# An antibody Fv against a Chloroflexota thioredoxin-like protein

The target was a thioredoxin-like fold domain-containing protein from unclassified Chloroflexota, possibly just one domain of it.

Target sequence: MEIKILCYRTPVCYSVWRVVQQAINQLSPQFPDADITINMIKDSTEIAKYTHNLLLPSLVINEKLICSGHIPSNEEVVAWLQVALATSGYQPVAMNG

Starting Fv: VH: QVQLVQSGAEVKKPGSSVKVSCKASGGTISNSGLSWVRQAPGQGLEWMGWILPIYDFANYAQKFQGRVIITADESSNTAYMELNSLKSEDTAVYYCAKQADFYYDDSGFNYDDALDIWGQGTMVTVSS VL: DIVLTQTPLSLPVSLGDQASISCRSSQSLLDGDGNYYLHWYLQKPGQSPKLLIYKVSNRDSGVPDRFSGSGSGTDFTLKISRVEAEDLGVYFCSQTDSDLRSTFGAGTKLELK

Backbone model:
């Protein structure tokens, strides 16, 4: 599963990255076998593949544009990743302490 | 208003190391980048590197790569710059400087990278 | 590294003169977002640098409107319409790339004739 963060400037990229990484950390007990890659895309030619008129930053999950123009909330990213993991064939395991 | 207060002047011998602190008050270092800039006597400004404290991510000028370590301690609201293997040409005033926080405009979410808050400077003298 | 060349290195003036300082970069400073991250700082004698103008033409809070910035591509200019005694010091341009790696010009000393 691949996550792309579209952004021109590194600090904006890391702002989205932090929320995404926190969501991955929250989900890792449920999806211990998930292979998740995060890539920061700053090249304008590559960004244009997903949008020409988009407010940045933007988040792309498995080649699908999910949000644009703002830093998503932790709850939003968790929800989107749960759906994307299930769609990719990963099944959640029970979370017990 | 955010203020940056740096540690006091230091006299060092060649081959030693120095660690300069930069404590923020009136705001947090976590929401912005922080740079270190030095100025040798009678000379211009030389950027050394920066840190994004919230990500524990630092970048360095090529000239200082391998000799400088920039860190931050969010709990004490303090950034640090350590310069190793000191030489006489490292004699300079060392500044910490902070960027503005993140903001939104008509192009989306942005980050102003200009250095709008500067510390008072720390004189480091390297002599035998 | 991007090299910034300031001219002149020394600018003698009388109070009330207009002043113009040039900053030229070794390559275009146009970012992917359409902005130029080219900034101007003033360092008065014995003081830390202070931000004057950010992103070519935006004055920092409290900066008088006698200061103006302009430019694009590789050529940038700071102008002072009427020099006052408080404006004396060394002016630095700087640029920041998309990874916030910075370089500074060598400085222009604005001083009395």
């Amino acid at each position: 599963m691949e996550i792309k963060i579209l952004c021109y400037r590194t600090p904006v990229c890391y702002s989205v990255w932090r929320v995404v990484q926190q969501a991955i950390n929250q989900l890792s007990p449920q999806f211990p076998d998930a292979d998740i890659t995060i890539n920061m895309i700053k090249d304008s030619t590559e960004i244009a593949k997903y949008t020409h008129n988009l407010l940045l930053p933007s988040l792309v999950i498995n080649e699908k544009l999910i949000c644009s123009g703002h830093i998503p909330s932790n709850e939003e990213v968790v929800a989107w990743l749960q759906v994307a993991l299930a769609t990719s064939g990963y099944q959640p395991v029970a979370m017990n302490g | 208003q955010v203020q940056l207060v740096q540690s006091g002047a230091e006299v060092k011998k060649p081959g030693s190391s120095v660690k300069v602190s930069c404590k923020a008050s009136g705001g947090t270092i976590s929401n912005s980048g922080l740079s270190w800039v030095r100025q040798a006597p009678g000379q211009g400004l030389e950027w050394m590197g920066w840190i994004l404290p919230i990500y524990d991510f630092a970048n360095y000028a090529q000239k200082f790569q391998g000799r400088v370590i920039i860190t931050a301690d969010e709990s004490s609201n303090t950034a640090y710059m350590e310069l190793n293997s000191l030489k006489s040409e490292d004699t300079a005033v060392y500044y910490c400087a902070k960027q503005a926080d993140f903001y939104y405009d008509d192009s989306g979410f942005n980050y102003d990278d200009a250095l709008d808050i500067w510390g008072q400077g720390t004189m480091v003298t390297v002599s035998s | 590294d991007i090299v910034l060349t300031q001219t002149p290195l020394s600018l003698p003036v009388s109070l009330g003169d207009q002043a113009s300082i040039s900053c030229r970069s070794s390559q275009s400073l146009l970012d992917g977002d359409g902005n130029y991250y080219l900034h101007w700082y003033l360092q008065k004698p014995g003081q830390s640098p202070k931000l004057l103008i950010y992103k070519v033409s935006n004055r920092d809070s409290g900066v008088p409107d006698r200061f103006s910035g302009s430019g694009s591509g590789t050529d940038f200019t700071l102008k002072i319409s009427r020099v006052e005694a408080e404006d004396l010091g060394v002016y630095f341009c700087s640029q920041t790339d998309s990874d916030l790696r910075s370089t500074f010009g060598a400085g222009t000393k604005l001083e009395l004739k």

The site centred on a helical stretch bearing T10, P11, V12, Y14, S15 and R18. Around it lay the loop residues Y8, R9, K42, L56, P57, G69, H70 and I71. Target residues carry no prefix here, while H: and L: mark the antibody's heavy and light chains, each numbered sequentially.

At the start, CDR-H2 lay against the helix, CDR-H3 reached from R9 across to I71, and the light chain met Y8 through P11 and K42. Each step altered the best design so far, called the template. All structures and binding effects came from computation rather than experiment.

## Step 1: L:D31→Y

With L:D31→Y, engagement of the target was predicted to be severely impaired. The CDR-L1 aspartate had rested against R9 in a salt bridge, which tyrosine cannot form. That loss may have mattered in this template, but the variant could not be placed reliably enough to tell.

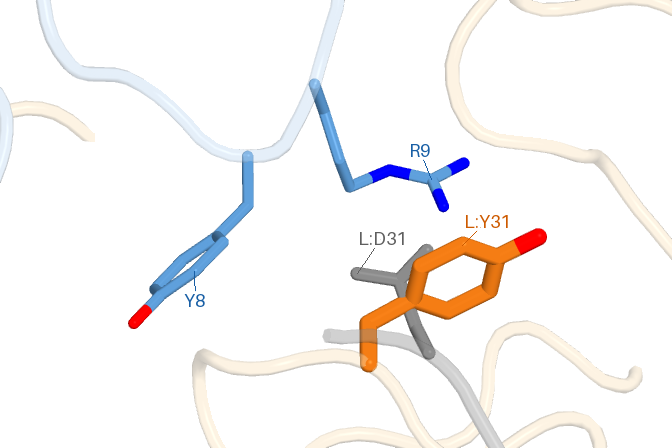
L:D31→Y near target Y8 and R9, with the old side chain gray, the new one orange and target residues blue. Throughout, dashed lines are the polar contacts of just the one model drawn; the discussion ignores those that don't recur across predictions.

## Step 2: L:G32→Y

L:G32→Y seemed to diminish predicted affinity. The CDR-L1 glycine had only grazed Y8, and the variant's binding position was uncertain. A large ring may have crowded the loop or restricted a backbone that needed glycine's freedom.

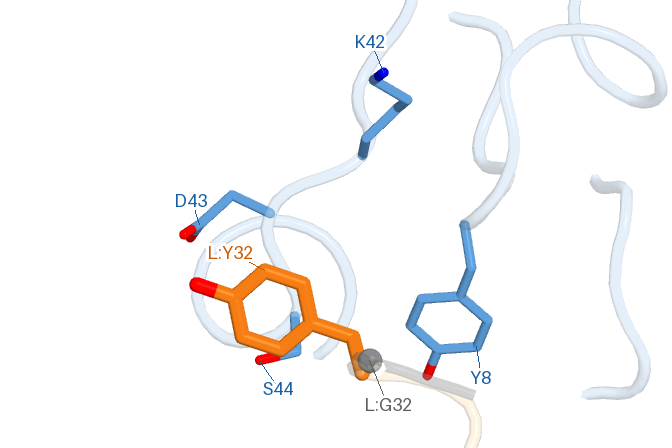
L:G32→Y laid onto the earlier pose, with target Y8, K42, D43 and S44.

## Step 3: H:F102→I/H:Y104→L/H:Y111→I

Modelled binding after H:F102→I/H:Y104→L/H:Y111→I was on par with the template's, which was kept. In CDR-H3, H:I111 still leaned on P11, but H:I102 lost its hold there. H:L104 gave up the tyrosine's contact with H70 and its hydrogen bond to the I71 backbone, and H:Y55 slipped off S15. Apparently these contacts contributed little, or their loss was offset.

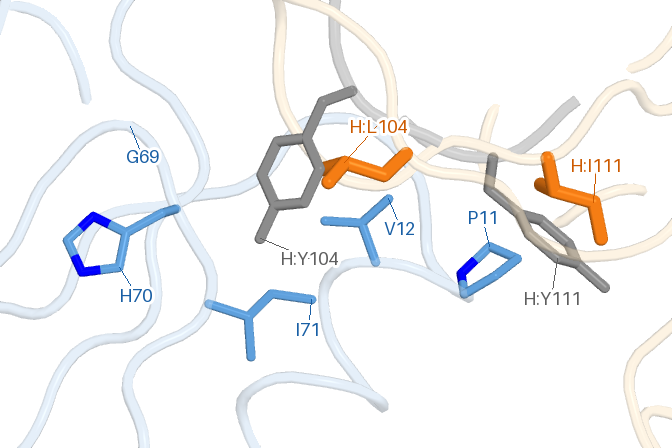
H:Y111→I and H:Y104→L with target P11, V12, G69, H70 and I71.

## Step 4: H:D113→S/L:Y37→L/L:S98→D

For H:D113→S/L:Y37→L/L:S98→D, the prediction was a large loss of affinity. H:D113 had formed a salt bridge with R9, L:Y37 had lain against that arginine, and L:S98 had hydrogen-bonded to T10 and K42. No dependable model of the complex emerged. Stripping an acid and a ring from around R9 was a plausible cause, though the replacements could not be separated.

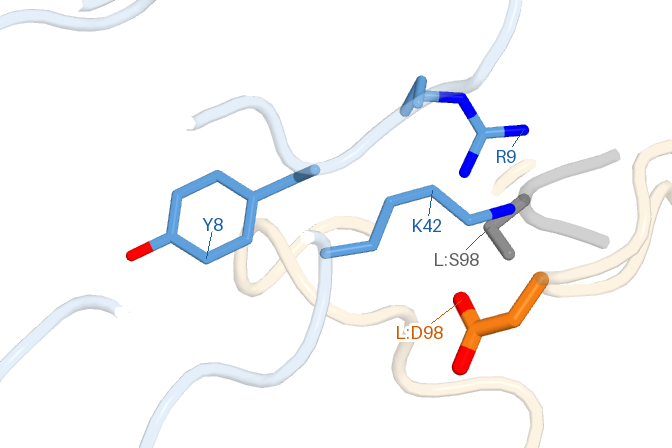
L:S98→D laid onto the earlier pose, with target Y8, R9 and K42.

## Step 5: H:I54→L/H:F57→K/L:S98→D

Given H:I54→L/H:F57→K/L:S98→D, the Fv was expected to engage the target better, and this became the template. In CDR-H2, H:L54 settled against R18, which isoleucine had only brushed, while H:K57 took over the phenylalanine's contact with Y14. In CDR-L3, L:D98 kept the backbone hydrogen bonds to T10 and turned the hydrogen bond with K42 into a close salt bridge.

The charge pairing made chemical sense, but credit belonged to the set. L:S98→D alone was evidently not enough to explain step 4.

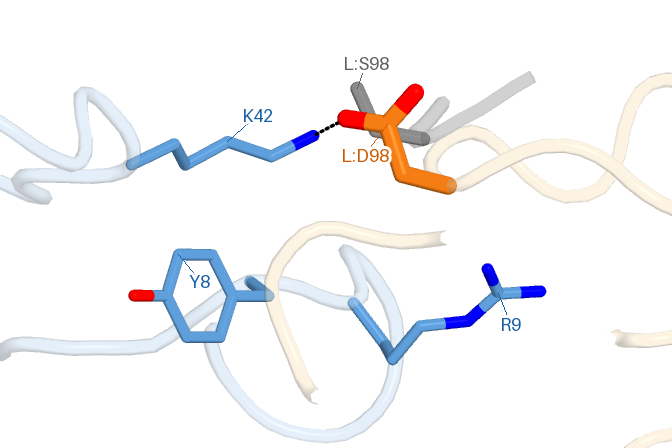
L:S98→D with target Y8, R9 and K42.

## Step 6: H:L54→F/L:D99→H

H:L54→F/L:D99→H appeared to lower computed affinity. H:F54 still met R18, and L:H99 kept the aspartate's hydrogen bond to T10. H:Y111 gained contact with R9, while H:Y55 lost its packing on S15. These shifts did not clearly explain the decline, although removing an acid near K42 may have contributed.

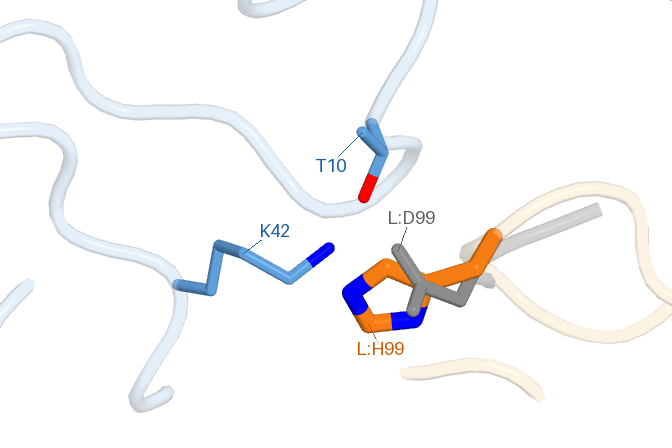
L:D99→H with target T10 and K42.

## Step 7: H:F109→W/H:D113→E

Predicted binding after H:F109→W/H:D113→E was better than the template's, and both replacements were carried forward. The tryptophan left V12, stayed against P57 and I71, and hydrogen-bonded to the G69 backbone, which phenylalanine cannot do. The longer glutamate kept the salt bridge to R9 and also lay along it.

H:Y111 moved from P11 to R9, H:W50 reached T10, and H:Y104 released H70 and I71. Either replacement could have driven the gain.

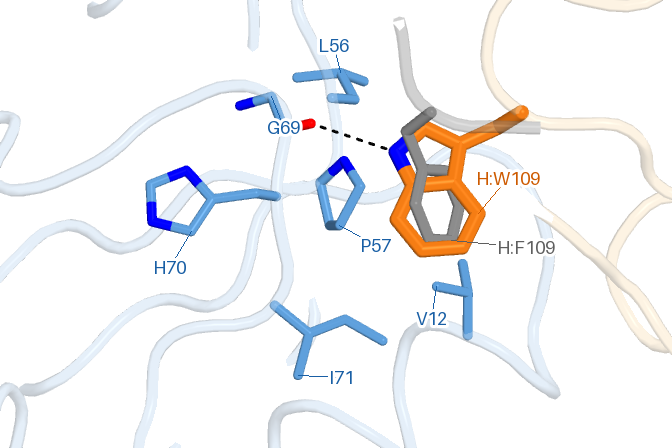
H:F109→W with target V12, L56, P57, G69, H70 and I71.

## Step 8: H:L52→R/H:L54→S/L:D31→N

The computed outcome of H:L52→R/H:L54→S/L:D31→N was a steep loss of affinity. H:R52 stayed on Y14 and added hydrogen bonds to S15 and the P11 backbone, and H:W50 also reached Y14. However, H:Y55 lost its S15 hydrogen bond and R18 contact, H:K57 left Y14, and the short H:S54 scarcely reached R18. L:N31 remained against R9, with a hydrogen bond in place of the salt bridge. The new polar contacts probably failed to repay the disrupted CDR-H2 packing.

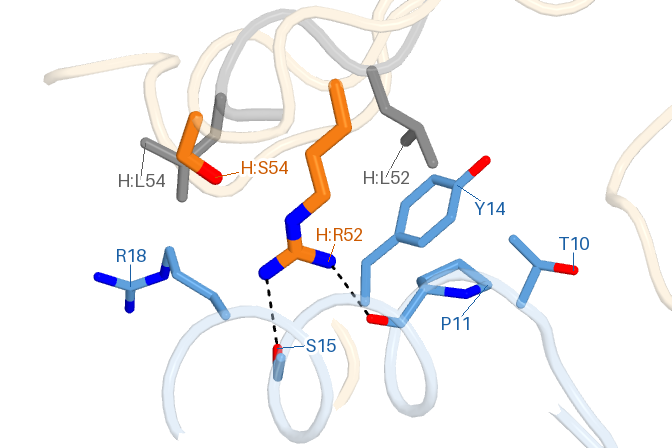
H:L52→R and H:L54→S with target T10, P11, Y14, S15 and R18.

## Step 9: H:K57→F/H:W109→Y/L:G32→I

With H:K57→F/H:W109→Y/L:G32→I, modelled engagement was badly impaired. H:F57 held the Y14 contact. H:Y109 stayed on P57 and I71 and added H70, but hydrogen-bonded to the backbone of I71 instead of G69. L:I32 pressed against Y8 while neighbouring L:D31 lost its packing on R9, and H:F102 reached I71. Losing the indole or the glycine might have been costly, but the contacts gave no clear answer.

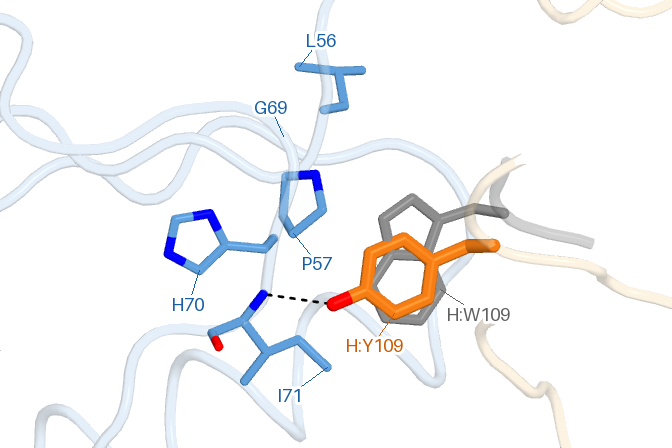
H:W109→Y with target L56, P57, G69, H70 and I71.

## Step 10: H:K57→I

H:K57→I seemed to leave predicted affinity intact, and lysine was retained. Isoleucine rested on Y14 just as lysine had. This suggested that the position supplied hydrocarbon surface to the ring and did not need a positive charge.

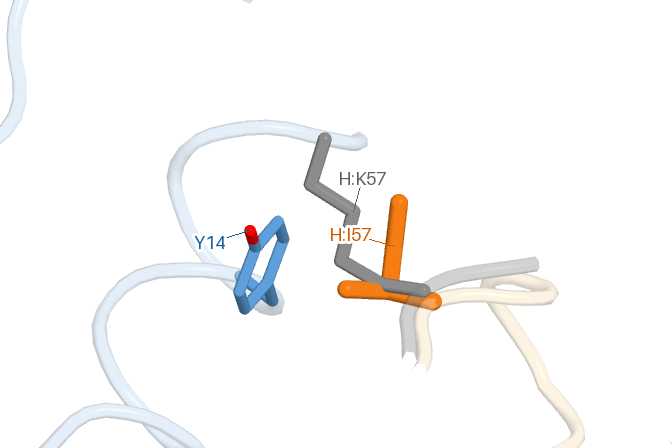
H:K57→I with target Y14.

## Step 11: H:L54→F/H:Y55→F/L:D31→N

Computed binding after H:L54→F/H:Y55→F/L:D31→N was far worse than the template's. H:F54 stayed against R18 and added a hydrogen bond through its backbone. H:F55 lay on Y14 and S15 but left R18 and, lacking a hydroxyl, could not hydrogen-bond to S15. L:N31 touched R9 without a salt bridge.

Farther away, H:F102 lost P11 and V12, and H:W109 lost P57. The heavy chain appeared to sit less snugly, with no single replacement clearly responsible.

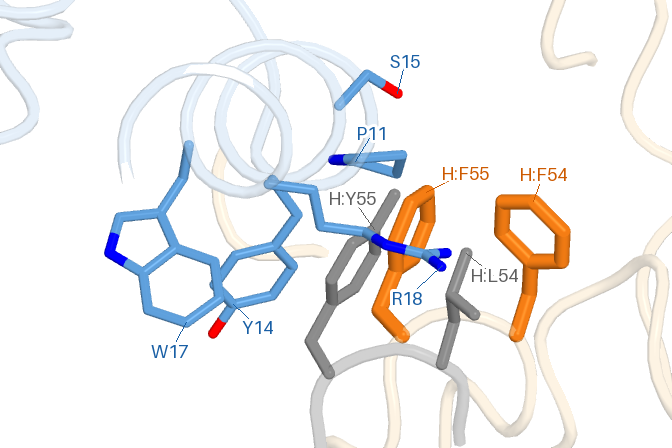
H:Y55→F and H:L54→F with target P11, Y14, S15, W17 and R18.

## Step 12: H:W109→L

For H:W109→L, the prediction was a loss of affinity. Leucine reached only V12, abandoning P57, I71 and the hydrogen bond to the G69 backbone. H:F102 moved onto I71 and H:Y104 regained its bond to that residue's backbone, but this did not compensate. The lone replacement showed that tryptophan was preferred to leucine, probably for its broad ring and hydrogen-bond donor.

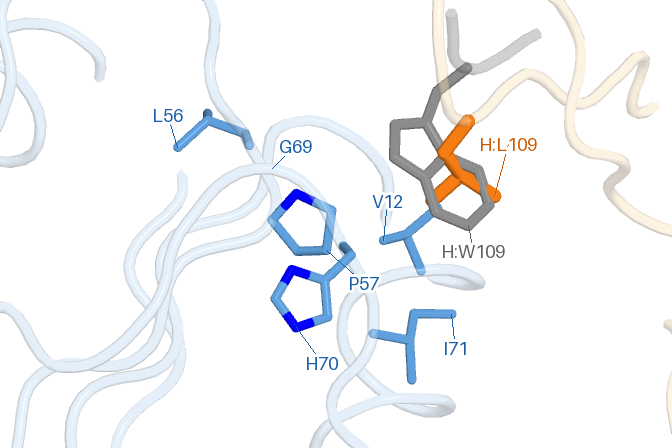
H:W109→L with target V12, L56, P57, G69, H70 and I71.

## Step 13: H:L54→P/H:Y111→F/L:G32→V

Once the Fv took on H:L54→P/H:Y111→F/L:G32→V, its expected engagement fell sharply. Proline nearly lost touch with R18, H:F111 kept V12 but traded R9 for P11, and L:V32 moved against Y8. H:F102 lost V12, and H:W109 lost P57 and its bond to G69. Proline and valine both restrict the backbone, so altered loop shapes may have unsettled the fit.

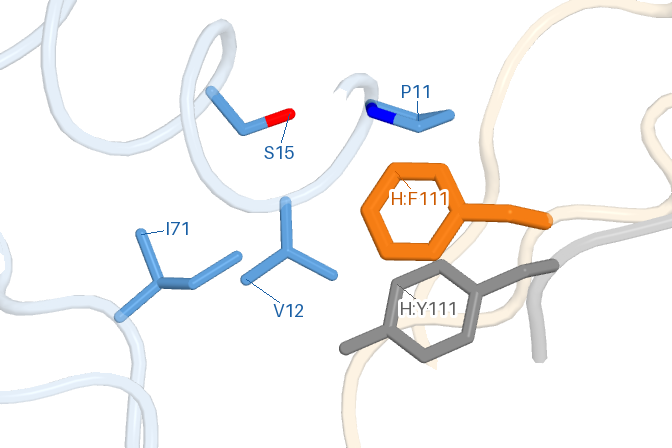
H:Y111→F with target P11, V12, S15 and I71, the old binder laid onto the new pose.

## Step 14: L:D31→Y

L:D31→Y appeared to enhance predicted affinity, and the variant became the template. The tyrosine only skimmed R9, giving up the aspartate's packing and salt bridge, while H:Y111 gained contact with Y8.

The same replacement had fared very poorly in step 1, before the changes of steps 5 and 7. Perhaps the strengthened interface, with H:E113 and H:Y111 now along R9, had made the aspartate dispensable. The tyrosine's own contacts did not explain the gain.

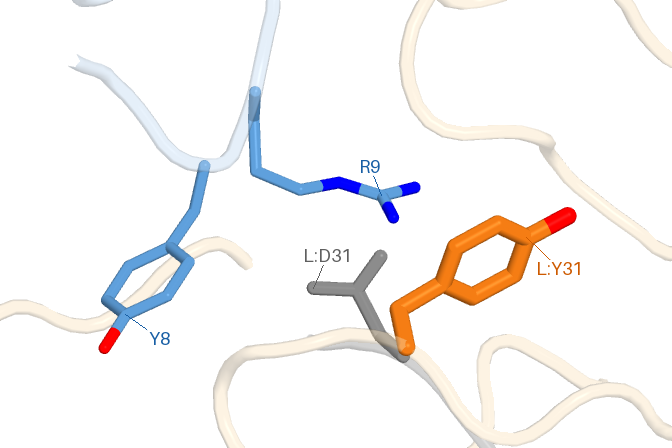
L:D31→Y with target Y8 and R9.

## Step 15: H:T28→S/H:L52→F/H:Q99→Y

Modelled binding after H:T28→S/H:L52→F/H:Q99→Y was much worse than the template's. Heavy-chain positions 28 and 99 made no lasting contact with the target before or after. H:F52 met P11, whereas leucine had met Y14. H:Y111 also shifted to P11, leaving Y8 and R9, and H:W109 lost its bond to G69. Added bulk at position 52 or 99 may have displaced CDR-H3.

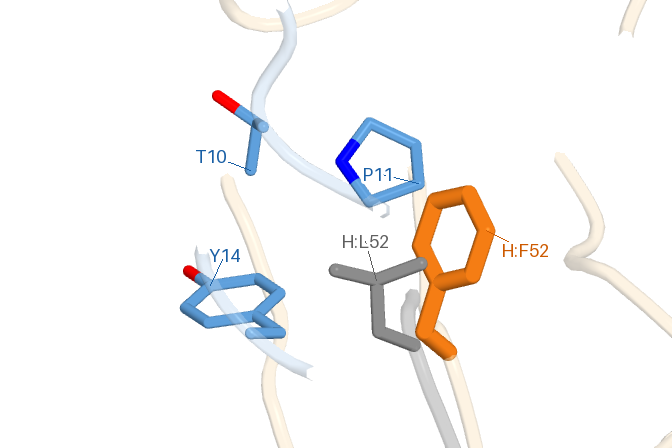
H:L52→F with target T10, P11 and Y14.

## Step 16: H:K57→R/L:Y31→S/L:G32→L

The predicted outcome of H:K57→R/L:Y31→S/L:G32→L was a large drop in affinity. H:K57 had rested on Y14, while L:Y31 and L:G32 had lightly brushed R9 and Y8, respectively. The variant's placement was too uncertain to assign new contacts. Losing the glycine was a reasonable suspect given step 2, but was not isolated here.

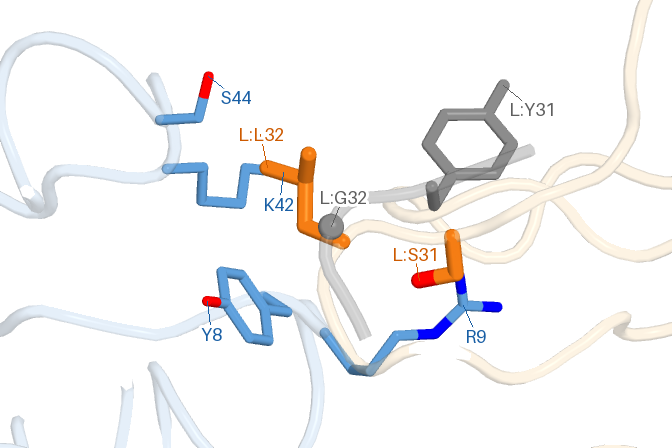
L:G32→L and L:Y31→S with target Y8, R9, K42 and S44.

## Step 17: H:F102→L/L:Y31→T/L:L100→W

With H:F102→L/L:Y31→T/L:L100→W, engagement was predicted to be heavily impaired. H:L102 left P11 and hardly reached V12, both of which phenylalanine had covered. L:T31 remained marginal at R9, L:W100 kept the P11 contact, and the L:G32 backbone gained a hydrogen bond to Y8.

Meanwhile, H:W50 lost T10, H:Y111 lost Y8, and H:W109 lost its bond to G69. Since position 102 had tolerated a smaller residue in step 3, the bulky tryptophan or the changed background may have mattered as much.

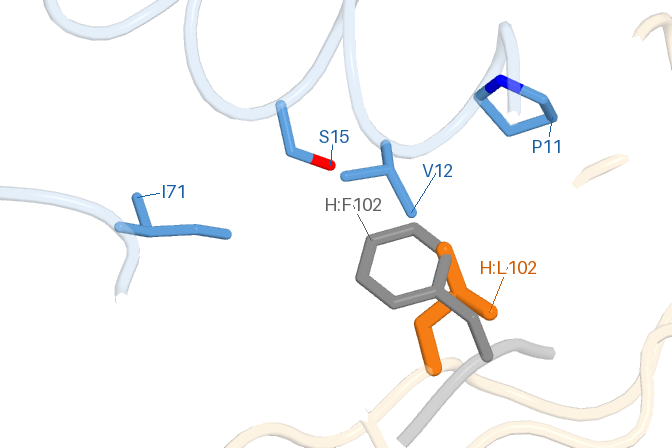
H:F102→L with target P11, V12, S15 and I71.

## The final design

The best design was that of step 14, carrying H:I54→L/H:F57→K/H:F109→W/H:D113→E/L:D31→Y/L:S98→D. It was predicted to bind far better than the starting Fv, with a confidently modelled interface.

Final sequence: VH: QVQLVQSGAEVKKPGSSVKVSCKASGGTISNSGLSWVRQAPGQGLEWMGWILPLYDKANYAQKFQGRVIITADESSNTAYMELNSLKSEDTAVYYCAKQADFYYDDSGWNYDEALDIWGQGTMVTVSS VL: DIVLTQTPLSLPVSLGDQASISCRSSQSLLYGDGNYYLHWYLQKPGQSPKLLIYKVSNRDSGVPDRFSGSGSGTDFTLKISRVEAEDLGVYFCSQTDDDLRSTFGAGTKLELK

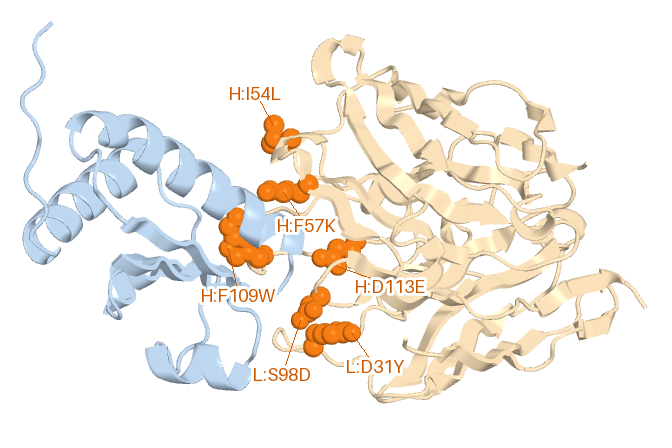
The final complex, with the target pale blue, the binder pale orange and side chains that differ from the start as orange spheres.

## What this target wants from a binder

The predictions favored acids facing the target's R9 and K42. H:E113 paired with R9, which was flanked by H:Y111 and L:Y37. L:D98 and L:D99 paired with K42, and the CDR-L3 backbone hydrogen-bonded to R9 and T10. At L:31, tyrosine beat aspartate only in the improved background.

Along the helix, they favored hydrophobic cover: H:F102 over P11 and V12, L:L100 on P11, H:L52 on Y14 and H:L54 on R18. H:Y55 added a ring across this face and a hydrogen bond to S15. At H:57, lysine and isoleucine served equally well against Y14.

At P57 and I71, they favored tryptophan at H:109, a large ring that could also hydrogen-bond to the G69 backbone. The contacts of H:Y104 appeared expendable.

The predictions argued against replacing L:G32 with a bulky residue or shrinking H:W109. Less certainly, because these changes came in combinations, they disfavored removing the acid and ring from H:113 and L:37, enlarging H:L52, dropping the H:Y55 hydroxyl, or putting serine, proline or phenylalanine at H:54.